Engineer: The target is a type II toxin-antitoxin system RelE/ParE family toxin from Parabacteroides: MAYQVKWMPNAQSQRKEILYYGLQAFGLNAARKMRESIIHMADLLERNPYMGMQEPLLSHYTYTYRSFVFHANYKLVYRVDEATYTIIVVAIWDTRREPKSLANDIDL

The starting antibody Fv, numbered sequentially along each chain (H: heavy, L: light, target residues unprefixed), is: VH: QVQLQESGPGLVKPSETLSLTCSISGVSIDIFRWSWIRQSPGKGLEWIGYIYYSGNANYNPSLKSRLTISVDTSKNQFSLKITSVTAADTAVYYCASRYNFRFKALAYWGQGTPVTVSS VL: EIVLTQSPATLSVSPGGRASLSCRASQSISNFLSWYQQKPGQAPRLVIYGASNRITDISPRFSGSRSGTDFNLTISRMQSGDFAVYFCQQDYSLPLTFGQGTKLEIK

Here is the predicted structure of the unmutated complex.
């Protein structure tokens, strides 16, 4: 079975914001490389849906959320929908921010 | 480039609802987290809340019971409502957005709109 | 809630002089601190983000630094346009909070 990655609205905004900052601060080549890194990460998830560790900061919710760190201090937060073979990305998170704040900026 | 402009009534009667709109140009509303900030002589700069274009909002706990922030994506606008206003809600109201996802600094500000709560 | 305490409340500096403004956080906020300049009748203007990064078009005369929970804004060779109120702001945790401001005035 082939899994597909889908991005929830808040995660889409966070991805766009990271790319917008990269373009404005470091130019087109840097933004392009960041975009390629995000695509590569999504491809890895499609082949390894459970590669992320369970996310303890979201353990109180109905779905099981997982995360893994990529690109310096960012982590990707997601869940797996086995009924639809879909990996649902809910956030890109800076791991240096207050851990309790994670739920504030995601679509649960 | 990115430009924000507040609009709404400058005078509101006590116990009524304060209602403001921020118009966004230069970027789509789906790119940033959008904030309301107010400033008064008594409390200085105070964060009111922010919203994503999805409708996901976070409010200052001191105001949360009286606040609604909402989005109109078709108009590229977001809005603020504060119910049951008192003289303590008299302030200059700003809309603002962050510069950088990581550091969340507010780089884009409206010019501000003064709101007075008075009989 | 994270309290940001700015000092001094008012700082008098001669034109061409150097100003040093302090902001102390009540707990660790990493480098999630920004500095804003505000002139009378205007919105705040971002000058420093991430404790030490100047926003585009801000003179290198402005410099931000961090030591633990103590943050400083230094302005060298003060010009007439630098005399304003300066605020620090944290975005480490909700609620987002601002310092009370430091008024930088002509000596």
């Amino acid at each position: 079975m082939a899994y597909q990655v889908k991005w929830m609205p808040n995660a889409q905004s966070q991805r766009k914001e990271i790319l917008y900052y990269g373009l404005q601060a470091f130019g087109l080549n840097a933004a392009r490389k960041m975009r390629e890194s995000i695509i590569h990460m999504a491809d890895l998830l499609e082949r390894n849906p459970y590669m992320g560790m369970q996310e303890p900061l979201l353990s109180h919710y109905t779905y099981t959320y997982r995360s893994f760190v990529f690109h310096a201090n960012y982590k990707l937060v997601y869940r797996v929908d086995e009924a639809t073979y879909t990996i649902i990305v809910v956030a890109i998170w800076d791991t240096r921010r207050e851990p309790k704040s994670l739920a504030n900026d995601i679509d649960l | 480039q990115v430009q924000l402009q507040e609009s709404g009534p400058g005078l509101v009667k006590p116990s009524e609802t304060l209602s403001l709109t921020c118009s966004i140009s230069g970027v789509s509303i789906d790119i940033f987290r959008w904030s309301w900030i107010r400033q008064s002589p008594g409390k200085g700069l105070e964060w009111i809340g922010y919203i994503y274009y999805s409708g996901n909002a976070n409010y200052n706990p001191s105001l949360k019971s009286r606040l609604t922030i909402s989005v109109d994506t078709s108009k590229n606008q977001f809005s603020l409502k504060i119910t049951s206003v008192t003289a303590a809600d008299t302030a200059v109201y700003y809309c603002a957005s962050r510069y950088n996802f990581r550091f969340k600094a507010l780089a884009y500000w409206g010019q501000g709109t003064p709101v007075t709560v008075s009989s | 809630e994270i309290v940001l305490t700015q000092s001094p409340a008012t700082l008098s500096v001669s034109p061409g002089g150097r100003a040093s403004l302090s902001c102390r956080a009540s707990q660790s906020i990493s480098n999630f601190l920004s500095w804003y300049q505000q002139k009378p009748g205007q919105a705040p203007r971002l000058v420093i983000y991430g404790a030490s990064n100047r926003i585009t078009d801000i003179s290198p005369r402005f410099s931000g630094s961090r030591s633990g929970t103590d943050f400083n804004l230094t302005i060298s060779r003060m010009q007439s346009g630098d005399f304003a109120v300066y605020f620090c702001q944290q975005d480490y945790s909700l609620p987002l909070t601002f310092g009370q401001g430091t008024k930088l005035e002509i000596k």

Analyst: All structures and binding effects here are computed predictions, not measurements.

Engineer: What happens with H:Tyr53 to Phe, L:Phe32 to Tyr and L:Leu94 to Phe?

Analyst: This step scores about level with the start, which remains the incumbent. H:Phe53 rests on Pro9 as the tyrosine does, so the hydroxyl seems dispensable. L:Tyr32 only grazes Arg96 and Arg97, where phenylalanine packs, and L:Phe94 loses leucine's contact with Asn104. H:Val27 gains Tyr20, but CDR-H3 gives up hydrogen bonds to Glu17 and Tyr21.

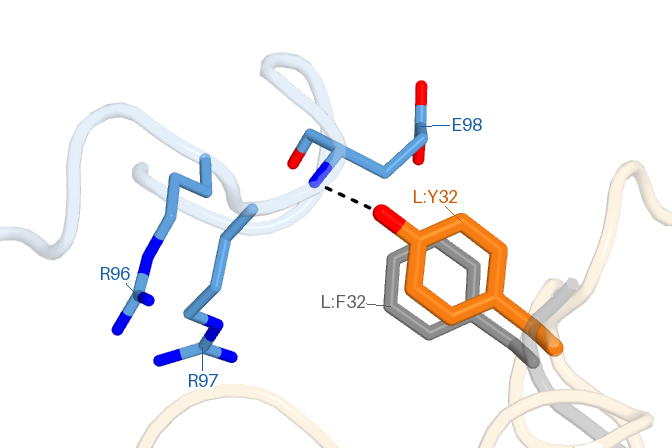
L:Phe32 to Tyr beside Arg96, Arg97 and Glu98, with the old side chain gray (overlaid on the new pose), the new one orange and target residues blue. Dashes in these pictures mark polar contacts in a single prediction; a bond that most other predictions lack is treated as absent in the text.

Engineer: And H:Ser54 to Asn with H:Phe101 to Met?

Analyst: The pair is predicted to destabilize the complex greatly and is dropped. In the incumbent, H:Ser54 hydrogen-bonds to Asn10, while H:Phe101 fills a pocket lined by Gln14, Glu17, Ile18, Tyr74 and Ile92. Flexible methionine may replace that flat ring poorly, but the variant has no reliable pose, and either mutation could be responsible.

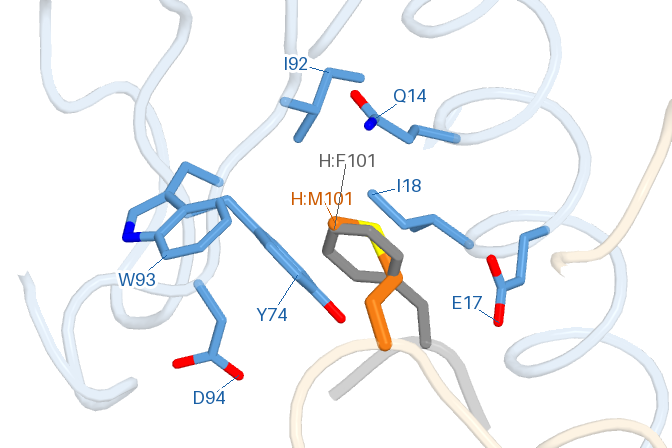
H:Phe101 to Met among Gln14, Glu17, Ile18, Tyr74 and Ile92.

Engineer: In CDR-H3, what about H:Tyr99 to His, H:Asn100 to Tyr and H:Arg102 to Pro?

Analyst: Together they score above the incumbent and replace it. H:Pro102 takes over the Tyr21 packing from positions 99 and 100, and removes a positive charge near Arg96. H:Tyr100 lies against Arg97 and bonds to Glu17 through its backbone, while H:His99 just brushes Glu17. Less repulsion and new packing may outweigh the lost salt bridge between H:Arg98 and Glu17.

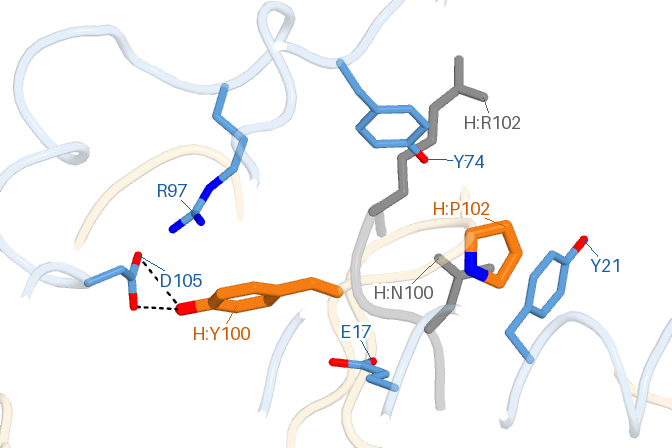
H:Asn100 to Tyr and H:Arg102 to Pro, old binder overlaid on the new pose, with Glu17, Tyr21 and Arg97.

Engineer: What does H:Tyr100 to Phe do?

Analyst: It is predicted to stabilize the complex and is kept. The ring moves from Arg97 into the Ile18, Tyr74 and Ile92 pocket, retaining the backbone bond to Glu17, while H:Phe101 yields its packing on Gln14 and Glu17. Without a hydroxyl, the ring is probably easier to bury.

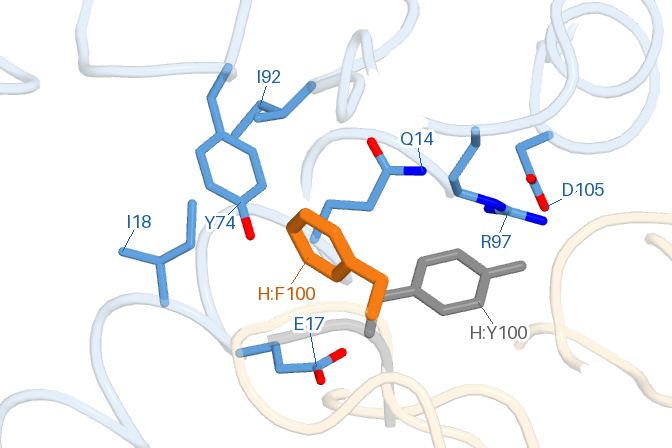
H:Tyr100 to Phe with Glu17, Ile18, Tyr74, Ile92 and Arg97.

Engineer: How about H:Tyr53 to Ser and L:Ser30 to Asn?

Analyst: This design scores above the incumbent and takes its place. In CDR-L1, asparagine hydrogen-bonds to the backbone of Arg96, which the shorter serine hardly reaches. H:Ser53 surrenders tyrosine's packing on Pro9 and Ser13 and its bond to Gln12, leaving a faint touch on Ser13. The new bond could explain the gain, though neither mutation is tested alone.

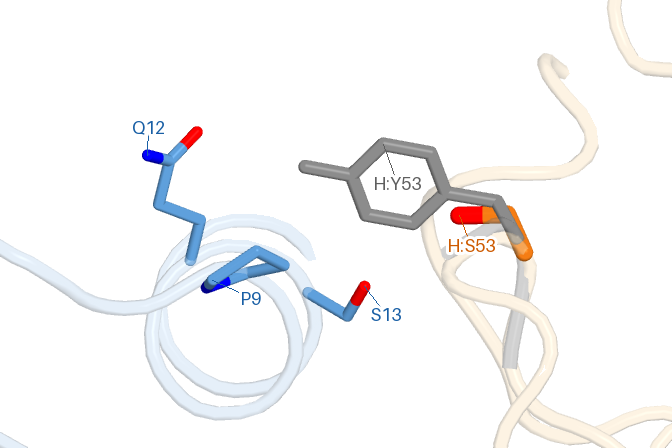
H:Tyr53 to Ser near Pro9, Gln12 and Ser13.

Engineer: What comes of H:Ala107 to Gly, in CDR-H3?

Analyst: It scores far below the incumbent and is set aside. Neither residue holds a steady target contact, and H:Pro102 even gains backbone bonds to Tyr74 and Arg96, so the contacts don't explain the drop.

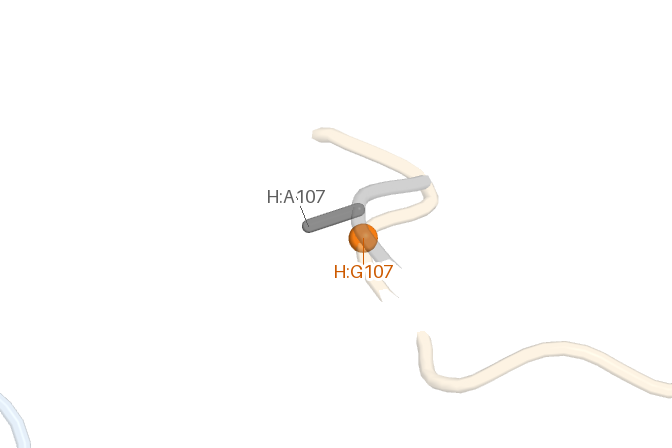
H:Ala107 to Gly, with no target residue near enough to draw.

Engineer: Take H:Arg33 to Lys, H:Phe100 to Asn and L:Tyr92 to Glu.

Analyst: These are predicted to destabilize the complex sharply, so the incumbent stays. H:Asn100 bonds to Glu17 but leaves the hydrophobic pocket. L:Glu92 loses tyrosine's packing on Arg97 and puts a negative charge beside Glu98. H:Lys33 preserves the Asp105 salt bridge, yet H:Tyr50 and H:Tyr52 lose their bonds to that aspartate. Any of these could contribute.

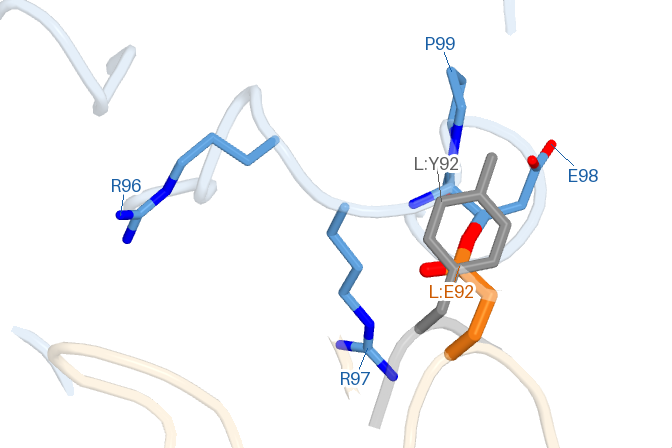
L:Tyr92 to Glu beside Arg97 and Glu98.

Engineer: And H:Phe32 to Asp with H:Phe103 to Tyr?

Analyst: The variant scores far below the incumbent and is discarded. Its pose is too uncertain to read. H:Phe103 has no stable contact to lose, whereas H:Phe32 sits against Glu17 and Tyr20. I suspect the aspartate, which removes a ring and brings like charge toward Glu17.

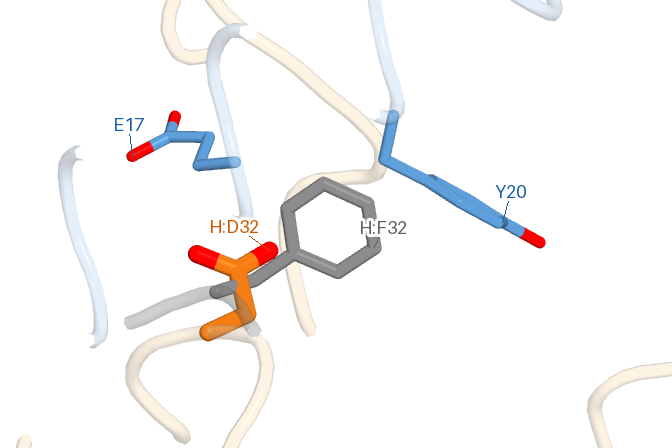
H:Phe32 to Asp next to Glu17 and Tyr20.

Engineer: On the light chain, what about L:Asn31 to Asp and L:Asp91 to Ser?

Analyst: A large destabilization is predicted, with no dependable pose, and neither is kept. L:Asn31 makes no lasting contact, but L:Asp91 in CDR-L3 forms a salt bridge with Arg97 that neutral serine cannot reproduce.

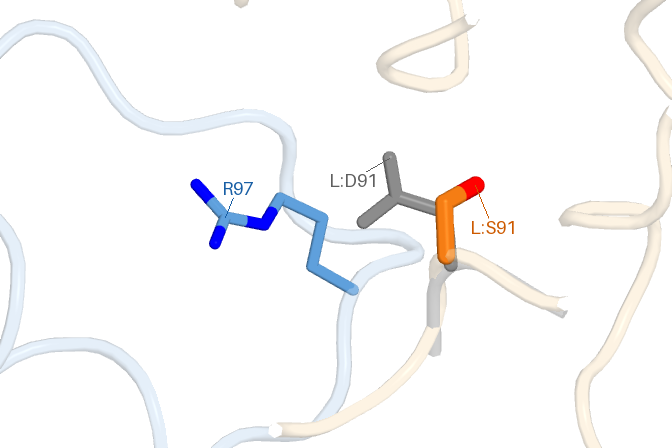
L:Asp91 to Ser near Arg97.

Engineer: Suppose we combine H:Ala107 to Gly, L:Asn53 to Ile and L:Asp91 to Ser?

Analyst: That also scores far below the incumbent, which stands. The Arg97 salt bridge shrinks to a glancing contact, and H:Phe101 loses its backbone bond to Glu17. H:Gly107 and L:Ile53, like their predecessors, make no steady contact. Since the glycine is costly alone, serine cannot take all the blame.

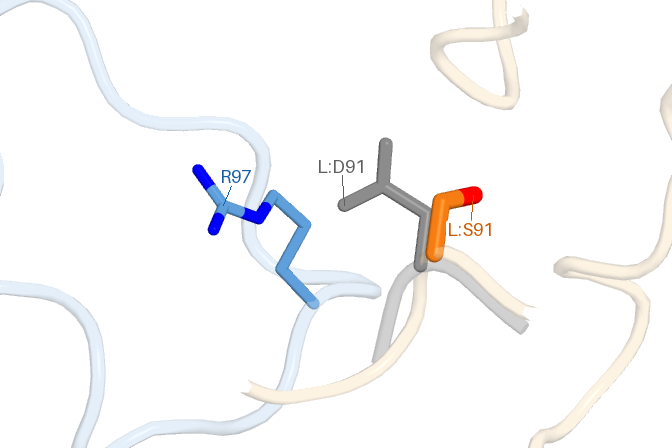
L:Asp91 to Ser beside Arg97.

Engineer: What about H:Ile31 to Leu, H:Tyr50 to Phe and H:Arg98 to Pro?

Analyst: They are predicted to destabilize the complex severely and are not adopted. No trustworthy pose emerges. Leucine could spoil isoleucine's fit against Lys16, Glu17 and Tyr20, and phenylalanine lacks the hydroxyl that bonds to Asp105. Proline removes a like charge near Arg97 but may distort CDR-H3.

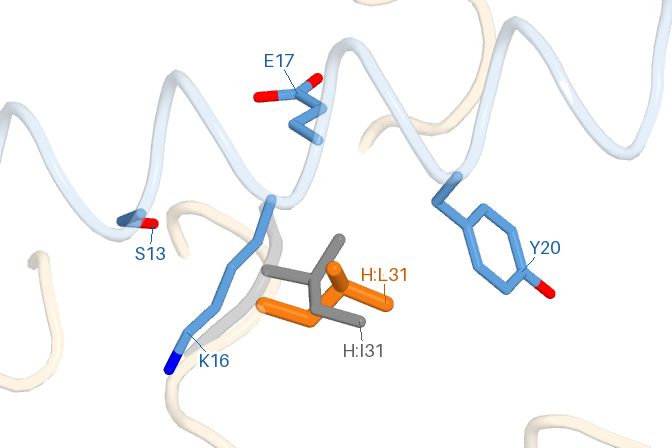
H:Ile31 to Leu with Ser13, Lys16, Glu17 and Tyr20.

Engineer: And L:Asp91 to Ser by itself?

Analyst: It scores far below the incumbent and is dropped, again without a credible pose. This mutation alone is enough for a large loss, which suggests that pairing a carboxylate with Arg97 anchors the light chain.

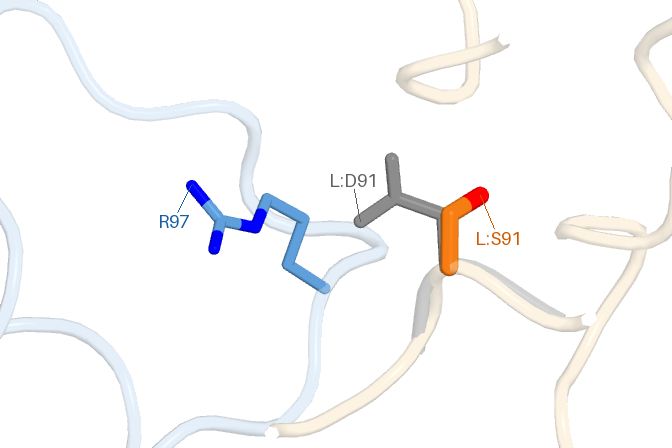
L:Asp91 to Ser with Arg97.

Engineer: What happens with H:Lys104 to Gly and H:Ala107 to Gly?

Analyst: The pair is predicted to stabilize the complex and becomes the incumbent. Lysine forms a salt bridge with Asp94 but also lies near positive Arg96. Glycine removes attraction and repulsion alike, only skimming Arg97. Position 107 still has no steady contact, and H:Tyr108 gains a bond to Tyr20. Removing the lysine apparently offsets or changes the effect of H:Gly107, perhaps by letting the loop resettle, though H:Gly104 is never tested alone.

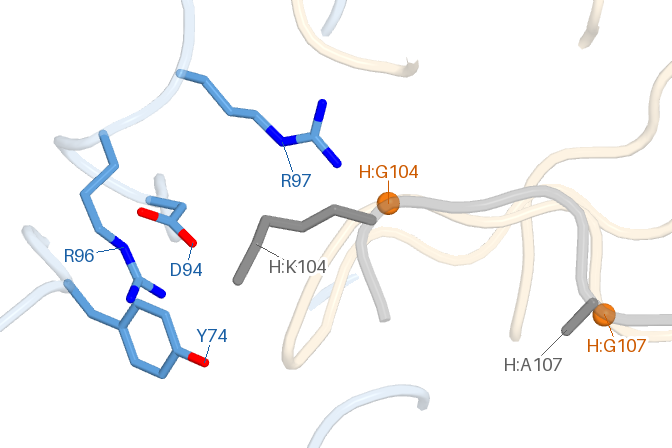
H:Lys104 to Gly and H:Ala107 to Gly, with Tyr74, Asp94, Arg96 and Arg97.

Engineer: How does H:Arg33 to Tyr fare, in CDR-H1?

Analyst: It scores far below the incumbent, so arginine stays. Here the arginine bonds to Ser13 and forms a salt bridge with Glu17. Tyrosine offers only a bond to Gln14, and H:Tyr52 loses its contacts with Ser13 and Gln14. This spot, between Glu17 and Asp105, seems to want a positive charge.

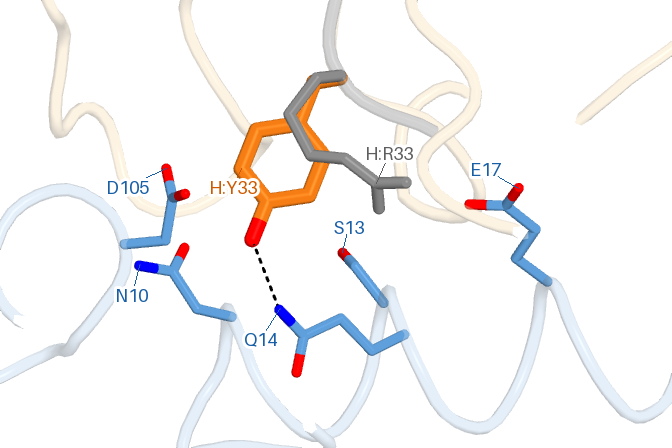
H:Arg33 to Tyr among Ser13, Gln14, Glu17 and Asp105.

Engineer: And H:Pro102 to Lys?

Analyst: Lysine is predicted to destabilize the complex and is not kept. It packs on Tyr21 as proline does, so the direct contact explains little. H:Arg33 switches from Ser13 and Glu17 to Asp105, hinting at a wider shift. Proline may help by holding the loop's shape without adding charge.

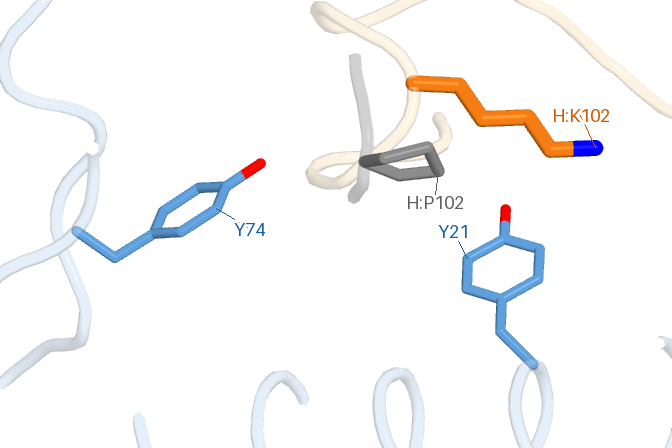
H:Pro102 to Lys near Tyr21 and Tyr74.

Engineer: Which design is best overall?

Analyst: The one carrying H:Tyr53 to Ser, H:Tyr99 to His, H:Asn100 to Phe, H:Arg102 to Pro, H:Lys104 to Gly, H:Ala107 to Gly and L:Ser30 to Asn. It scores far above the start, with a confidently predicted interface: VH: QVQLQESGPGLVKPSETLSLTCSISGVSIDIFRWSWIRQSPGKGLEWIGYIYSSGNANYNPSLKSRLTISVDTSKNQFSLKITSVTAADTAVYYCASRHFFPFGALGYWGQGTPVTVSS VL: EIVLTQSPATLSVSPGGRASLSCRASQSINNFLSWYQQKPGQAPRLVIYGASNRITDISPRFSGSRSGTDFNLTISRMQSGDFAVYFCQQDYSLPLTFGQGTKLEIK

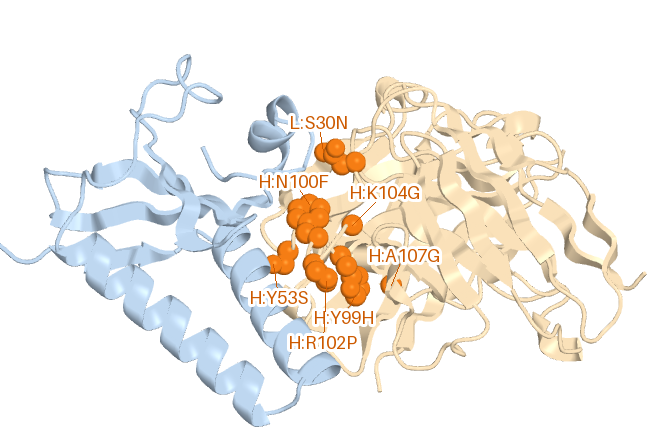
The whole final complex, target pale blue and binder pale orange, with side chains that differ from the start as orange spheres.

Engineer: So what does this target want from a binder?

Analyst: The predictions favor an aromatic ring in the pocket formed by Gln14, Glu17, Ile18, Tyr74 and Ile92. In the final model H:Phe101 fills it, while H:Phe100 lies against Arg97 and Asp105, and their backbones bond to Glu17. Hydrophobic H:Ile31, H:Phe32 and H:Pro102 cover the helix around Tyr20 and Tyr21.

They also favor matched charges: L:Asp91 for Arg97 and H:Arg33 for Glu17, each supported by a single mutation, along with H:Asp30 facing Lys16. The hydroxyls of H:Tyr50 and H:Tyr52 serve Asp105. Along the Arg96 to Glu98 loop, L:Phe32 and L:Tyr92 supply rings and L:Asn30 bonds to the backbone.

They disfavor positive side chains at H:102 and probably H:104, and glycine at H:107 while H:Lys104 remains. Acids facing Glu17 or Glu98 also look unfavorable, though that evidence comes only from combined mutations.